The target is a bacterial 2Fe-2S ferredoxin-type domain-containing protein.

Target sequence: MAEVTLTLDGKERVITVGSETILEAAIKAGVEAPFSCRSAICSTCMAKLEEGTVKMDMNHVLTDEELADGYIVTCQSHPTSDKVRINYDF

Starting minibinder: SLRAALEIRLAIILINFVILMMEIRKVLQASPGVSDSDTDELMNALIKKDVDNFDYDRLYKKMSEKHKKQLKNYIKIFKMNLRKERRVKKALQ

The predicted pose of the binder on its target:
């Protein structure tokens, strides 16, 4: 289980993420996280990783440069550290 | 092949323009102070990819902080998608 702090619409929420994606956990926690496809082909679930590490199941959208800048697609992202901070207001 | 991979990447970029425009329209439609004319003006600018010269402040004055932040974020992603498109098209030349 990981603690994920997410910034969305100027507010911070802390959620717990198990084996599901960050996006799935956010939706289950009642966070109005942005998404459209949930299938790694669009960028609407995009967020900036500010703390911690993640692994993405697939990535058809983000360039190597965007990954190096800390961007992730939360519909494919699983925490790999105990604490993660993401920012949807990047 | 390299060319085929680039063309697939370009197709994904073009799909993302459509999805981003749909999401932007939804945000504008959810904002009661934003008229249909205001919406059409921004949608036309997005179609023409003329996003840097648009007067966003005129829209922002009419929007809640929540919807304003959503729009700002989608516009930023749209601009990132434009940079991706330019790079892929250049690589295809």
């Amino acid at each position: 289980m990981a603690e994920v702090t997410l910034t969305l619409d100027g507010k911070e929420r802390v959620i717990t993420v198990g084996s599901e994606t960050i996006l799935e956990a956010a939706i289950k926690a009642g966070v109005e996280a942005p998404f459209s496809c949930r299938s790694a082909i669009c960028s609407t679930c995009m967020a900036k990783l500010e703390e911690g590490t993640v692994k993405m199941d697939m990535n058809h959208v983000l360039t190597d440069e965007e990954l190096a800048d800390g961007y992730i697609v939360t519909c494919q992202s699983h925490p790999t550290s105990d604490k993660v901070r993401i920012n949807y207001d990047f | 092949s390299l060319r085929a991979a680039l063309e697939i990447r370009l197709a994904i970029i073009l799909i993302n323009f459509v999805i981003l425009m749909m999401e932007i329209r939804k945000v504008l439609q959810a904002s009661p102070g934003v008229s249909d004319s205001d919406t059409d003006e921004l949608m036309n600018a997005l179609i023409k990819k003329d996003v840097d010269n648009f007067d966003y402040d005129r829209l922002y004055k009419k929007m809640s902080e929540k919807h304003k932040k959503q729009l700002k974020n989608y516009i930023k992603i749209f601009k990132m998608n434009l940079r991706k498109e330019r790079r892929v098209k250049k690589a295809l030349q």

All structures and outcomes here are predictions drawn from modelled interfaces, not measurements.

## Trial 1: K69Y

Lys69, on the binder's fourth helix, packed against the target's Asp9. With K69Y, the design ranked far worse than its parent, the best design so far. No reliable pose emerged, leaving the cause unclear.

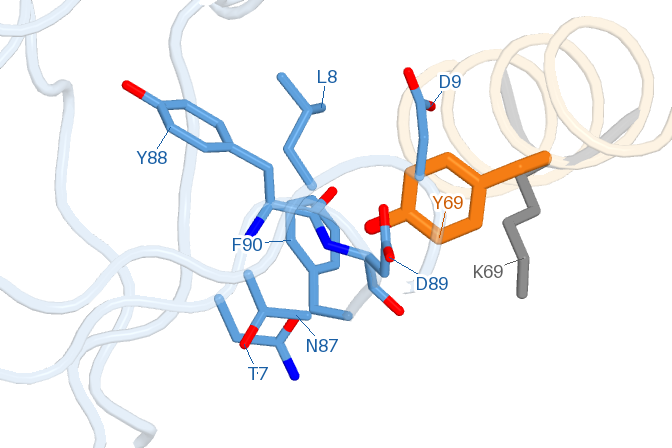
K69Y overlaid on the parent's pose near Asp9 and Asp89, with the old side chain gray, the new one orange and target residues blue. Only one of the repeated predictions is pictured each time, with dashes for its possible hydrogen bonds; the text follows the consensus of the predictions, so the two can differ.

## Trial 2: L20Y and M80E

Leu20, on the binder's first helix, grazed the target's Ser43 and Thr44, while Met80, on the fourth, rested on its Met46, Glu66 and Tyr71. Together, L20Y and M80E ranked far lower, with no dependable pose. A carboxylate beside the target's Glu66 may have been repelled, though neither change was tested alone.

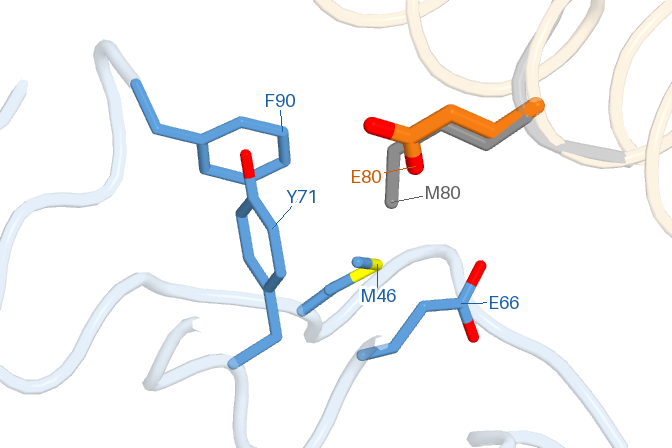
M80E overlaid on the parent's pose near target Met46, Glu66 and Tyr71.

## Trial 3: N16Q and Y74V

The binder's Asn16 hydrogen-bonded to the target's Ile41 backbone and to Ser43, backbone included, and packed on Cys42. Binder Tyr74 lay against target Thr44. Combining N16Q with Y74V was predicted to be strongly deleterious, and the binder could not be placed confidently. A longer amide might overshoot those backbone partners, or valine might fall short of Thr44.

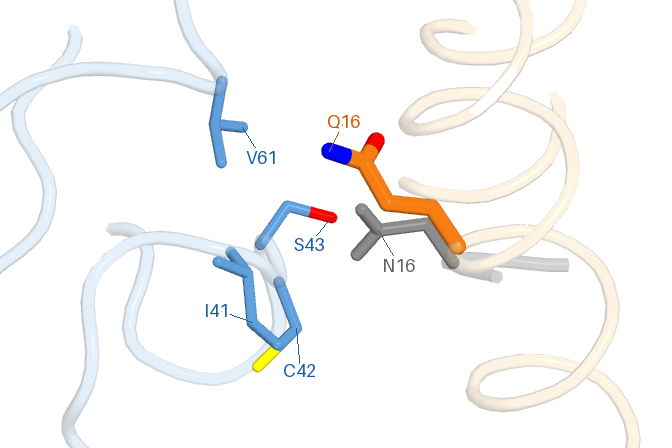
N16Q beside target Ile41, Cys42 and Ser43.

## Trial 4: E23Y and K84Y

Binder Glu23 hydrogen-bonded to target Ser36. Binder Lys84 formed a salt bridge with the target's Glu66, packed on it and Thr63, and hydrogen-bonded to the Val61 backbone. The E23Y and K84Y variant ranked far worse and lacked a credible pose. Removing the positive charge facing Glu66 is one plausible cause.

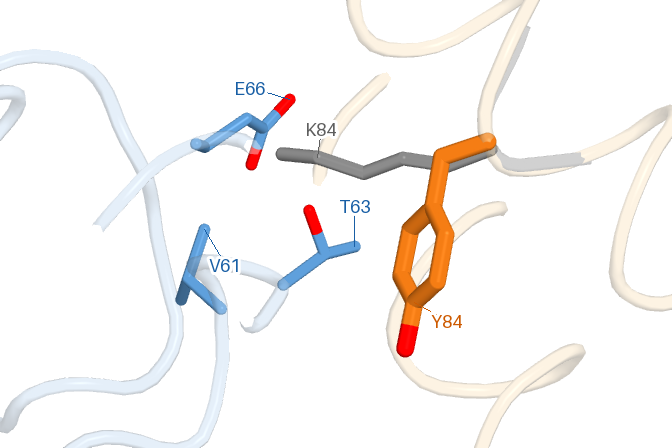
K84Y overlaid on the parent's pose near target Val61, Thr63 and Glu66.

## Trial 5: Y74L and I77V

Y74L and I77V shrank the binder side chains touching target Thr44 and Phe90, respectively. The design ranked lower. Its pose was uncertain, but smaller residues may have left this central patch underfilled.

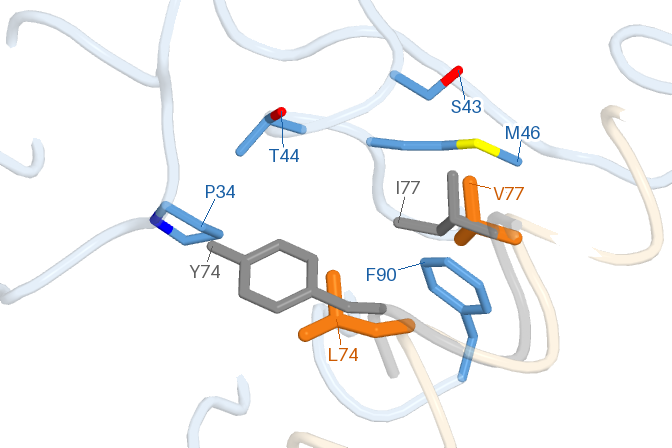
Y74L and I77V near target Thr44, Met46 and Phe90.

## Trial 6: N73R

Asn73, on the binder's fourth helix, hydrogen-bonded to the target's Tyr88 backbone and packed on Phe90. N73R ranked far better and became the parent.

The arginine packed on target Pro34, Tyr88 and Phe90 and hydrogen-bonded to the backbones of Thr44, Met46 and Tyr88. Its long stem and guanidinium tip probably let it fill space while reaching backbone carbonyls beyond asparagine's range. This apparently outweighed losing binder Ile19's packing on target Cys42 and the hydrogen bonds from binder Lys76 and Lys84 to the target backbone.

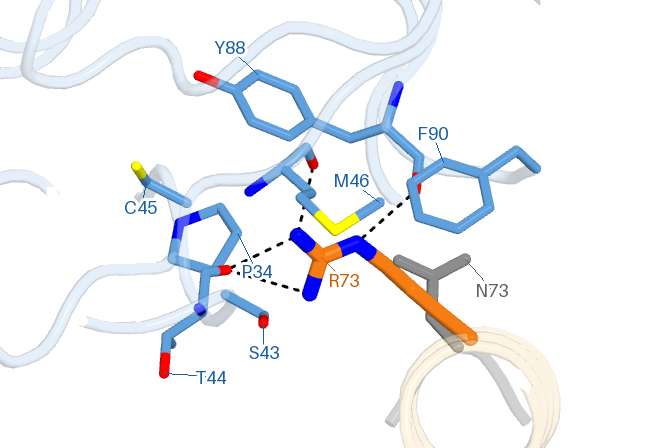
N73R among target Pro34, Thr44, Met46, Tyr88 and Phe90.

## Trial 7: K69S and M80I

Binder Lys69 now touched target Asp9 and Gly10, and binder Met80 still lay on target Met46, Glu66 and Tyr71. Pairing K69S with M80I ranked far lower.

Serine hydrogen-bonded to Asp9, but the packing there was gone, and isoleucine missed Met46. Binder Arg73 also left target Phe90. New contacts elsewhere, including some to target Ser43, seemingly could not repay that lost packing.

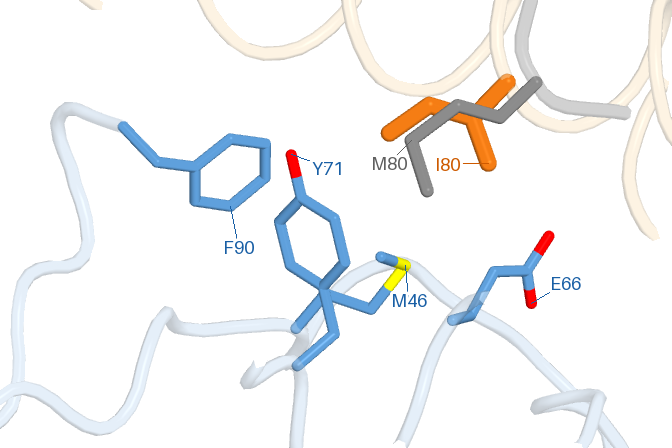
M80I near target Met46, Glu66 and Tyr71.

## Trial 8: Q29K and K69Y

Q29K altered a first-helix binder residue with no stable target contact, and K69Y replaced the lysine lying on target Asp9 and Gly10. The pair ranked higher, and both changes were carried forward.

Lys29 stayed off the target. Tyr69 added target Asp89 to the existing contacts, and binder Lys84 regained its hydrogen bond to the target's Val61 backbone. K69Y had fared badly in trial 1, so the broad ring may help only once Arg73 anchors the helix, although a contribution from Q29K cannot be excluded.

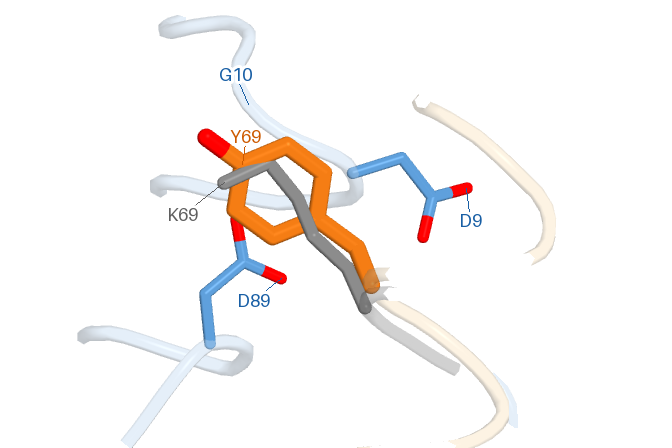
K69Y against target Asp9, Gly10 and Asp89.

## Trial 9: R73Y

Binder Arg73 packed on target Pro34, Tyr88 and Phe90 and bonded to the surrounding backbone. R73Y was predicted to be strongly deleterious. No trustworthy pose was found; a rigid ring with a hydroxyl probably substitutes poorly for a flexible, charged hydrogen-bond donor.

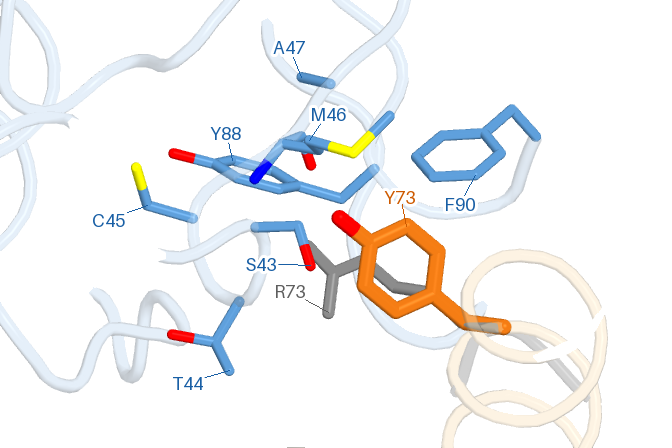
R73Y overlaid on the parent's pose near target Thr44, Met46, Tyr88 and Phe90.

## Trial 10: R73S

R73S put a small polar residue in place of the same binder arginine, which reached the target's Thr44, Met46 and Tyr88 backbones. This ranked far worse.

Serine made no lasting contact and the binder shifted, separating its Lys66 from target Glu32 and its Tyr74 from target Thr44. Arginine's reach thus appeared to hold neighbouring contacts in register.

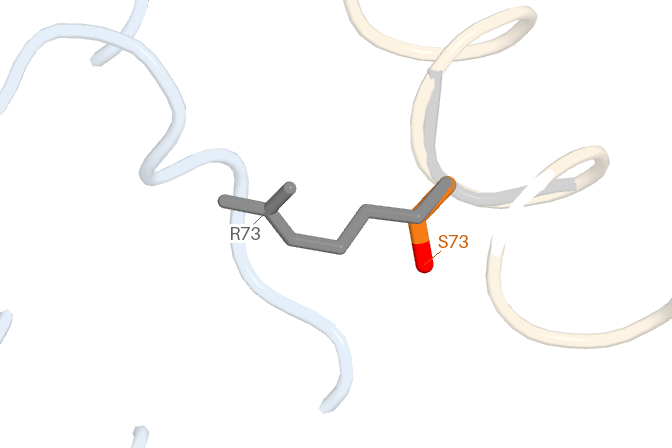
R73S with the parent binder overlaid on the new pose, and no target residue near enough to draw.

## Trial 11: Y69S

The binder's Tyr69 covered target Asp9, Gly10 and Asp89. With Y69S, the design ranked lower.

Serine only brushed the aspartates, and binder Lys84 lost its bond to the target's Val61 backbone. Because Lys29 remained, this supports a role for the tyrosine itself, probably through surface coverage.

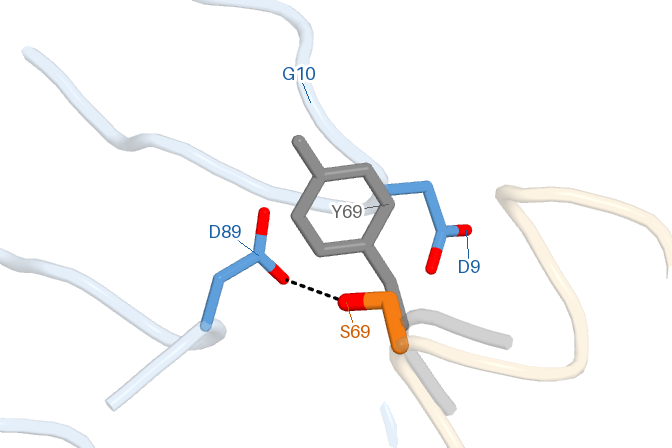
Y69S near target Asp9, Gly10 and Asp89.

## Trial 12: K66N

Lys66, on the binder's fourth helix, packed on target Asp9 and formed a salt bridge with Glu32. K66N was predicted to be deleterious. Asparagine scarcely reached Asp9 and lost the bridge, suggesting that this acidic edge suits a long, positive side chain.

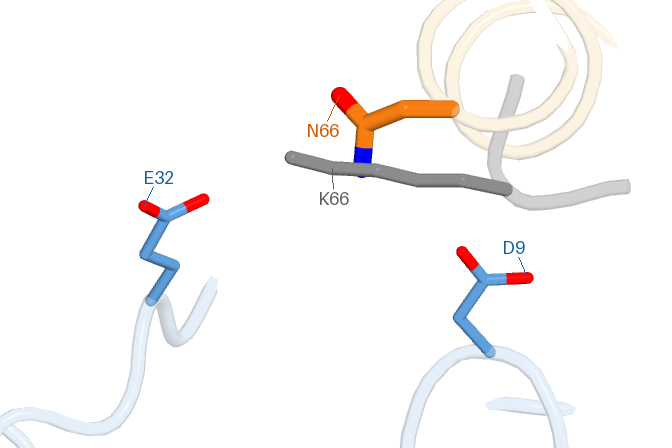
K66N near target Asp9 and Glu32.

## Trial 13: R9A and M80I

Binder Arg9 had no persistent target contact, whereas binder Met80 touched target Met46, Glu66 and Tyr71. R9A with M80I ranked worse.

Alanine made no contact either, and isoleucine again missed Met46. Methionine's longer, unbranched chain may span this patch better, though M80I was never tested alone.

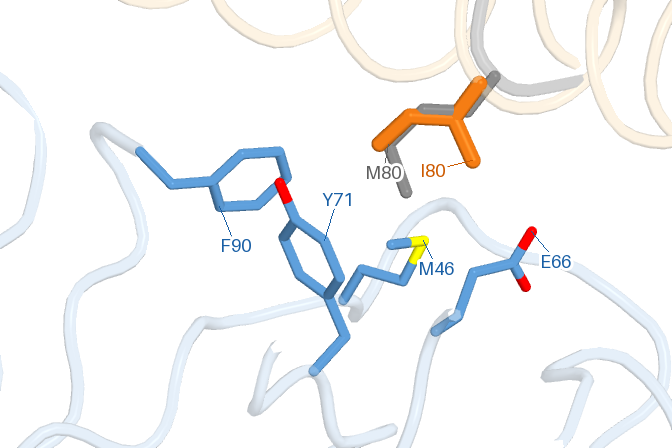
M80I beside target Met46, Glu66 and Tyr71.

## Trial 14: E23S

Glu23, on the binder's first helix, hydrogen-bonded to target Ser36. E23S was predicted to be neutral, and the parent was retained.

Serine lost that bond, while binder Asn16 lost a hydrogen bond to target Ser43 and binder Tyr74 left target Thr44. These contacts may contribute little, perhaps because water can replace exposed hydrogen bonds.

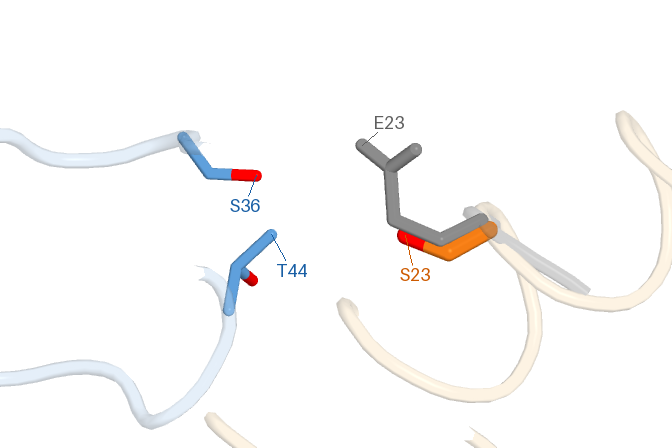
E23S near target Ser36 and Thr44.

## Trial 15: I77T

The binder's Ile77 nestled against target Met46 and Phe90. I77T ranked far lower, without a convincing pose. Threonine is smaller and more polar, probably a poor match for these hydrophobic partners, consistent with the decline when I77V accompanied Y74L.

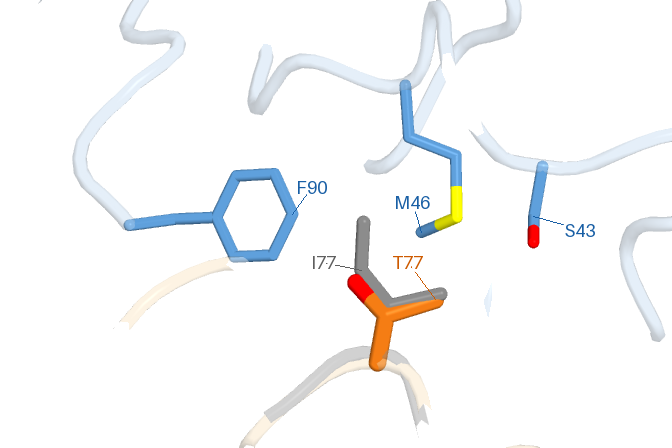
I77T overlaid on the parent's pose near target Met46 and Phe90.

## Trial 16: R9H and L20I

Binder Arg9 lacked a stable contact, and binder Leu20 only skimmed target Ser43 and Thr44. R9H with L20I ranked about the same and was not kept.

Histidine grazed target His60, isoleucine made no regular contact, and binder Asn16 lost a hydrogen bond to target Ser43. Both positions seemed peripheral enough to tolerate these changes.

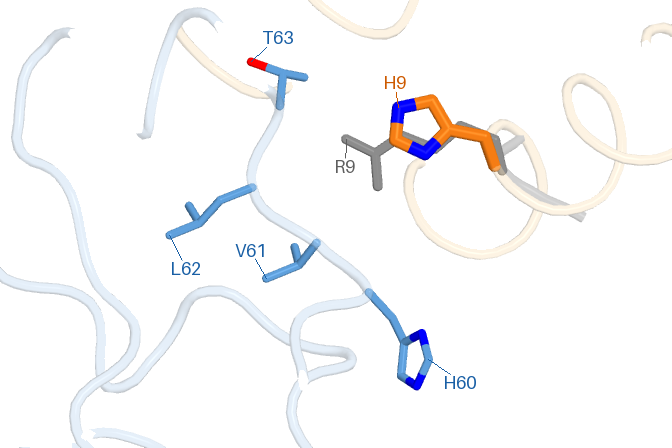
R9H near target His60 and Val61.

## Trial 17: N16F and L20F

Binder Asn16 bonded to the target loop spanning Ile41 to Ser43, with binder Leu20 lightly touching Ser43 and Thr44. Introducing N16F and L20F was predicted to be strongly deleterious.

Both rings packed on Ser43, and Phe20 also on Thr44, but position 16 lost its hydrogen bonds. Extra bulk probably cannot satisfy the loop's polar backbone, though the two effects were not separated.

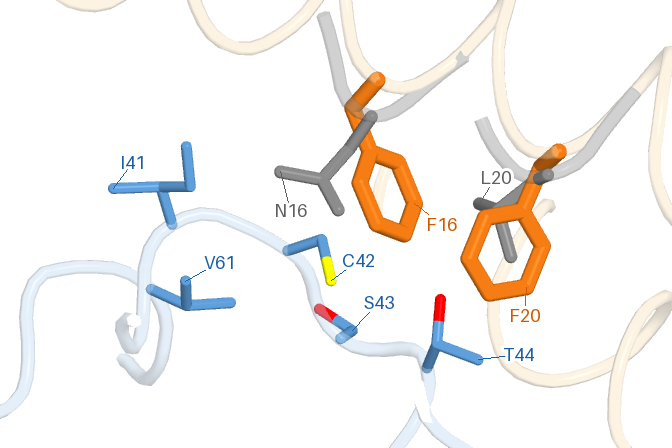
N16F and L20F against target Ile41, Cys42, Ser43 and Thr44.

## Trial 18: Q70R and R73Y

Binder Gln70 made glancing contact with target Asp9, while binder Arg73 engaged the site around target Pro34, Met46 and Tyr88. Q70R with R73Y ranked worse.

Arg70 formed a salt bridge with target Asp9, bonded to the Glu32 backbone and packed on Pro34. Tyr73 packed extensively and retained the Thr44 and Met46 backbone bonds, but not that to Tyr88. The decline was milder than for R73Y alone, so Arg70 may have partly compensated. Even so, more contacts did not mean a better rank.

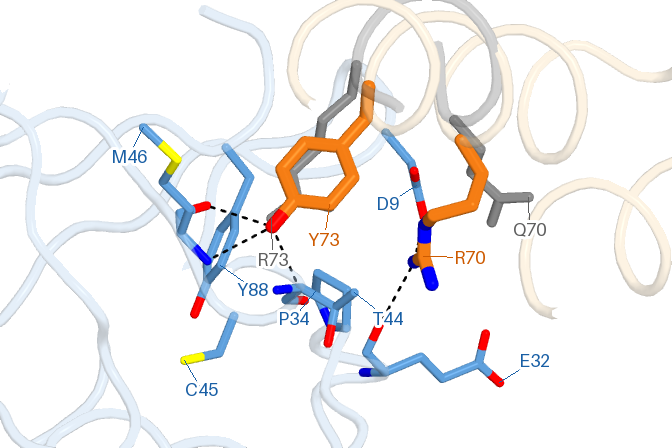
Q70R and R73Y among target Asp9, Glu32, Pro34, Met46 and Tyr88.

## Trial 19: K66V

K66V replaced the binder lysine that lay on target Asp9 and paired with Glu32. The variant ranked lower. Valine kept the packing but not the salt bridge, which, alongside K66N, points to charge as the useful feature.

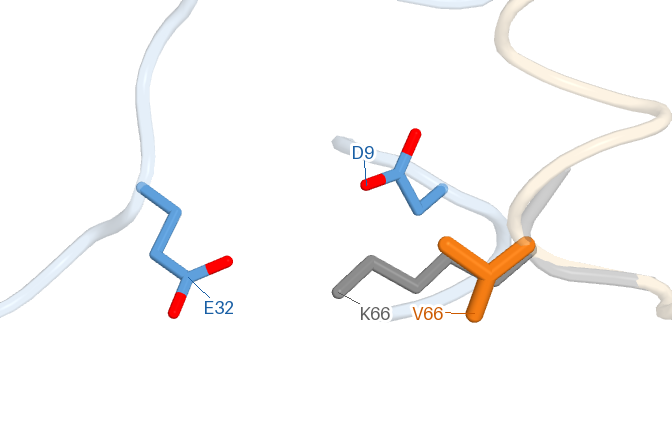
K66V near target Asp9 and Glu32.

## The resulting design

The best design came from trial 8 and carried Q29K, K69Y and N73R. It ranked far better than the start, with a confidently predicted interface.

Final sequence: SLRAALEIRLAIILINFVILMMEIRKVLKASPGVSDSDTDELMNALIKKDVDNFDYDRLYKKMSEKHKYQLKRYIKIFKMNLRKERRVKKALQ

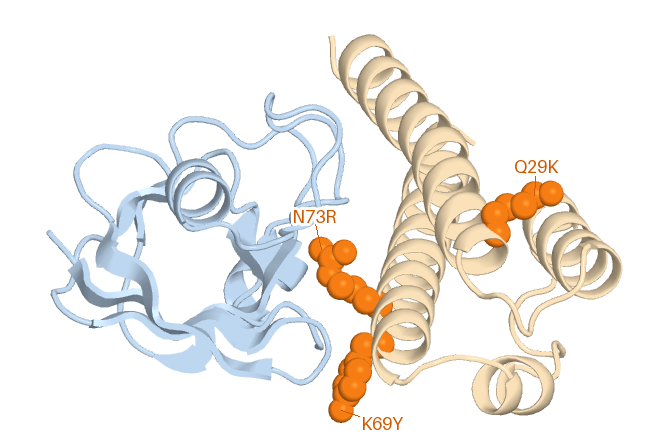
The final complex, with the target pale blue, the binder pale orange and changed side chains as orange spheres.

The predictions favor an interface carried mainly by the binder's fourth helix. Its anchor is Arg73, long and able to donate hydrogen bonds to the target's Thr44, Met46 and Tyr88 backbones. With that arginine present, they favor Tyr69 over the target's Asp9, Gly10 and Asp89. Hydrophobic Ile77 suits target Met46 and Phe90, and Met80 probably suits Met46 and Tyr71.

Positive binder residues complement the target's acidic edges. The evidence is clearest for Lys66 facing Glu32; Lys84 facing Glu66, and Arg83 and Arg87 facing Glu65, were not tested individually. On the first helix, a compact amide at 16 appears to suit the target's Ile41 to Ser43 backbone, while positions 9, 20 and 23 tolerated some substitutions.

The predictions argue against replacing Arg73, neutralizing Lys66, shrinking Tyr69 or putting a small polar residue at 77. More tentatively, they disfavor branched or acidic residues at 80 and aromatic bulk at 16 and 20.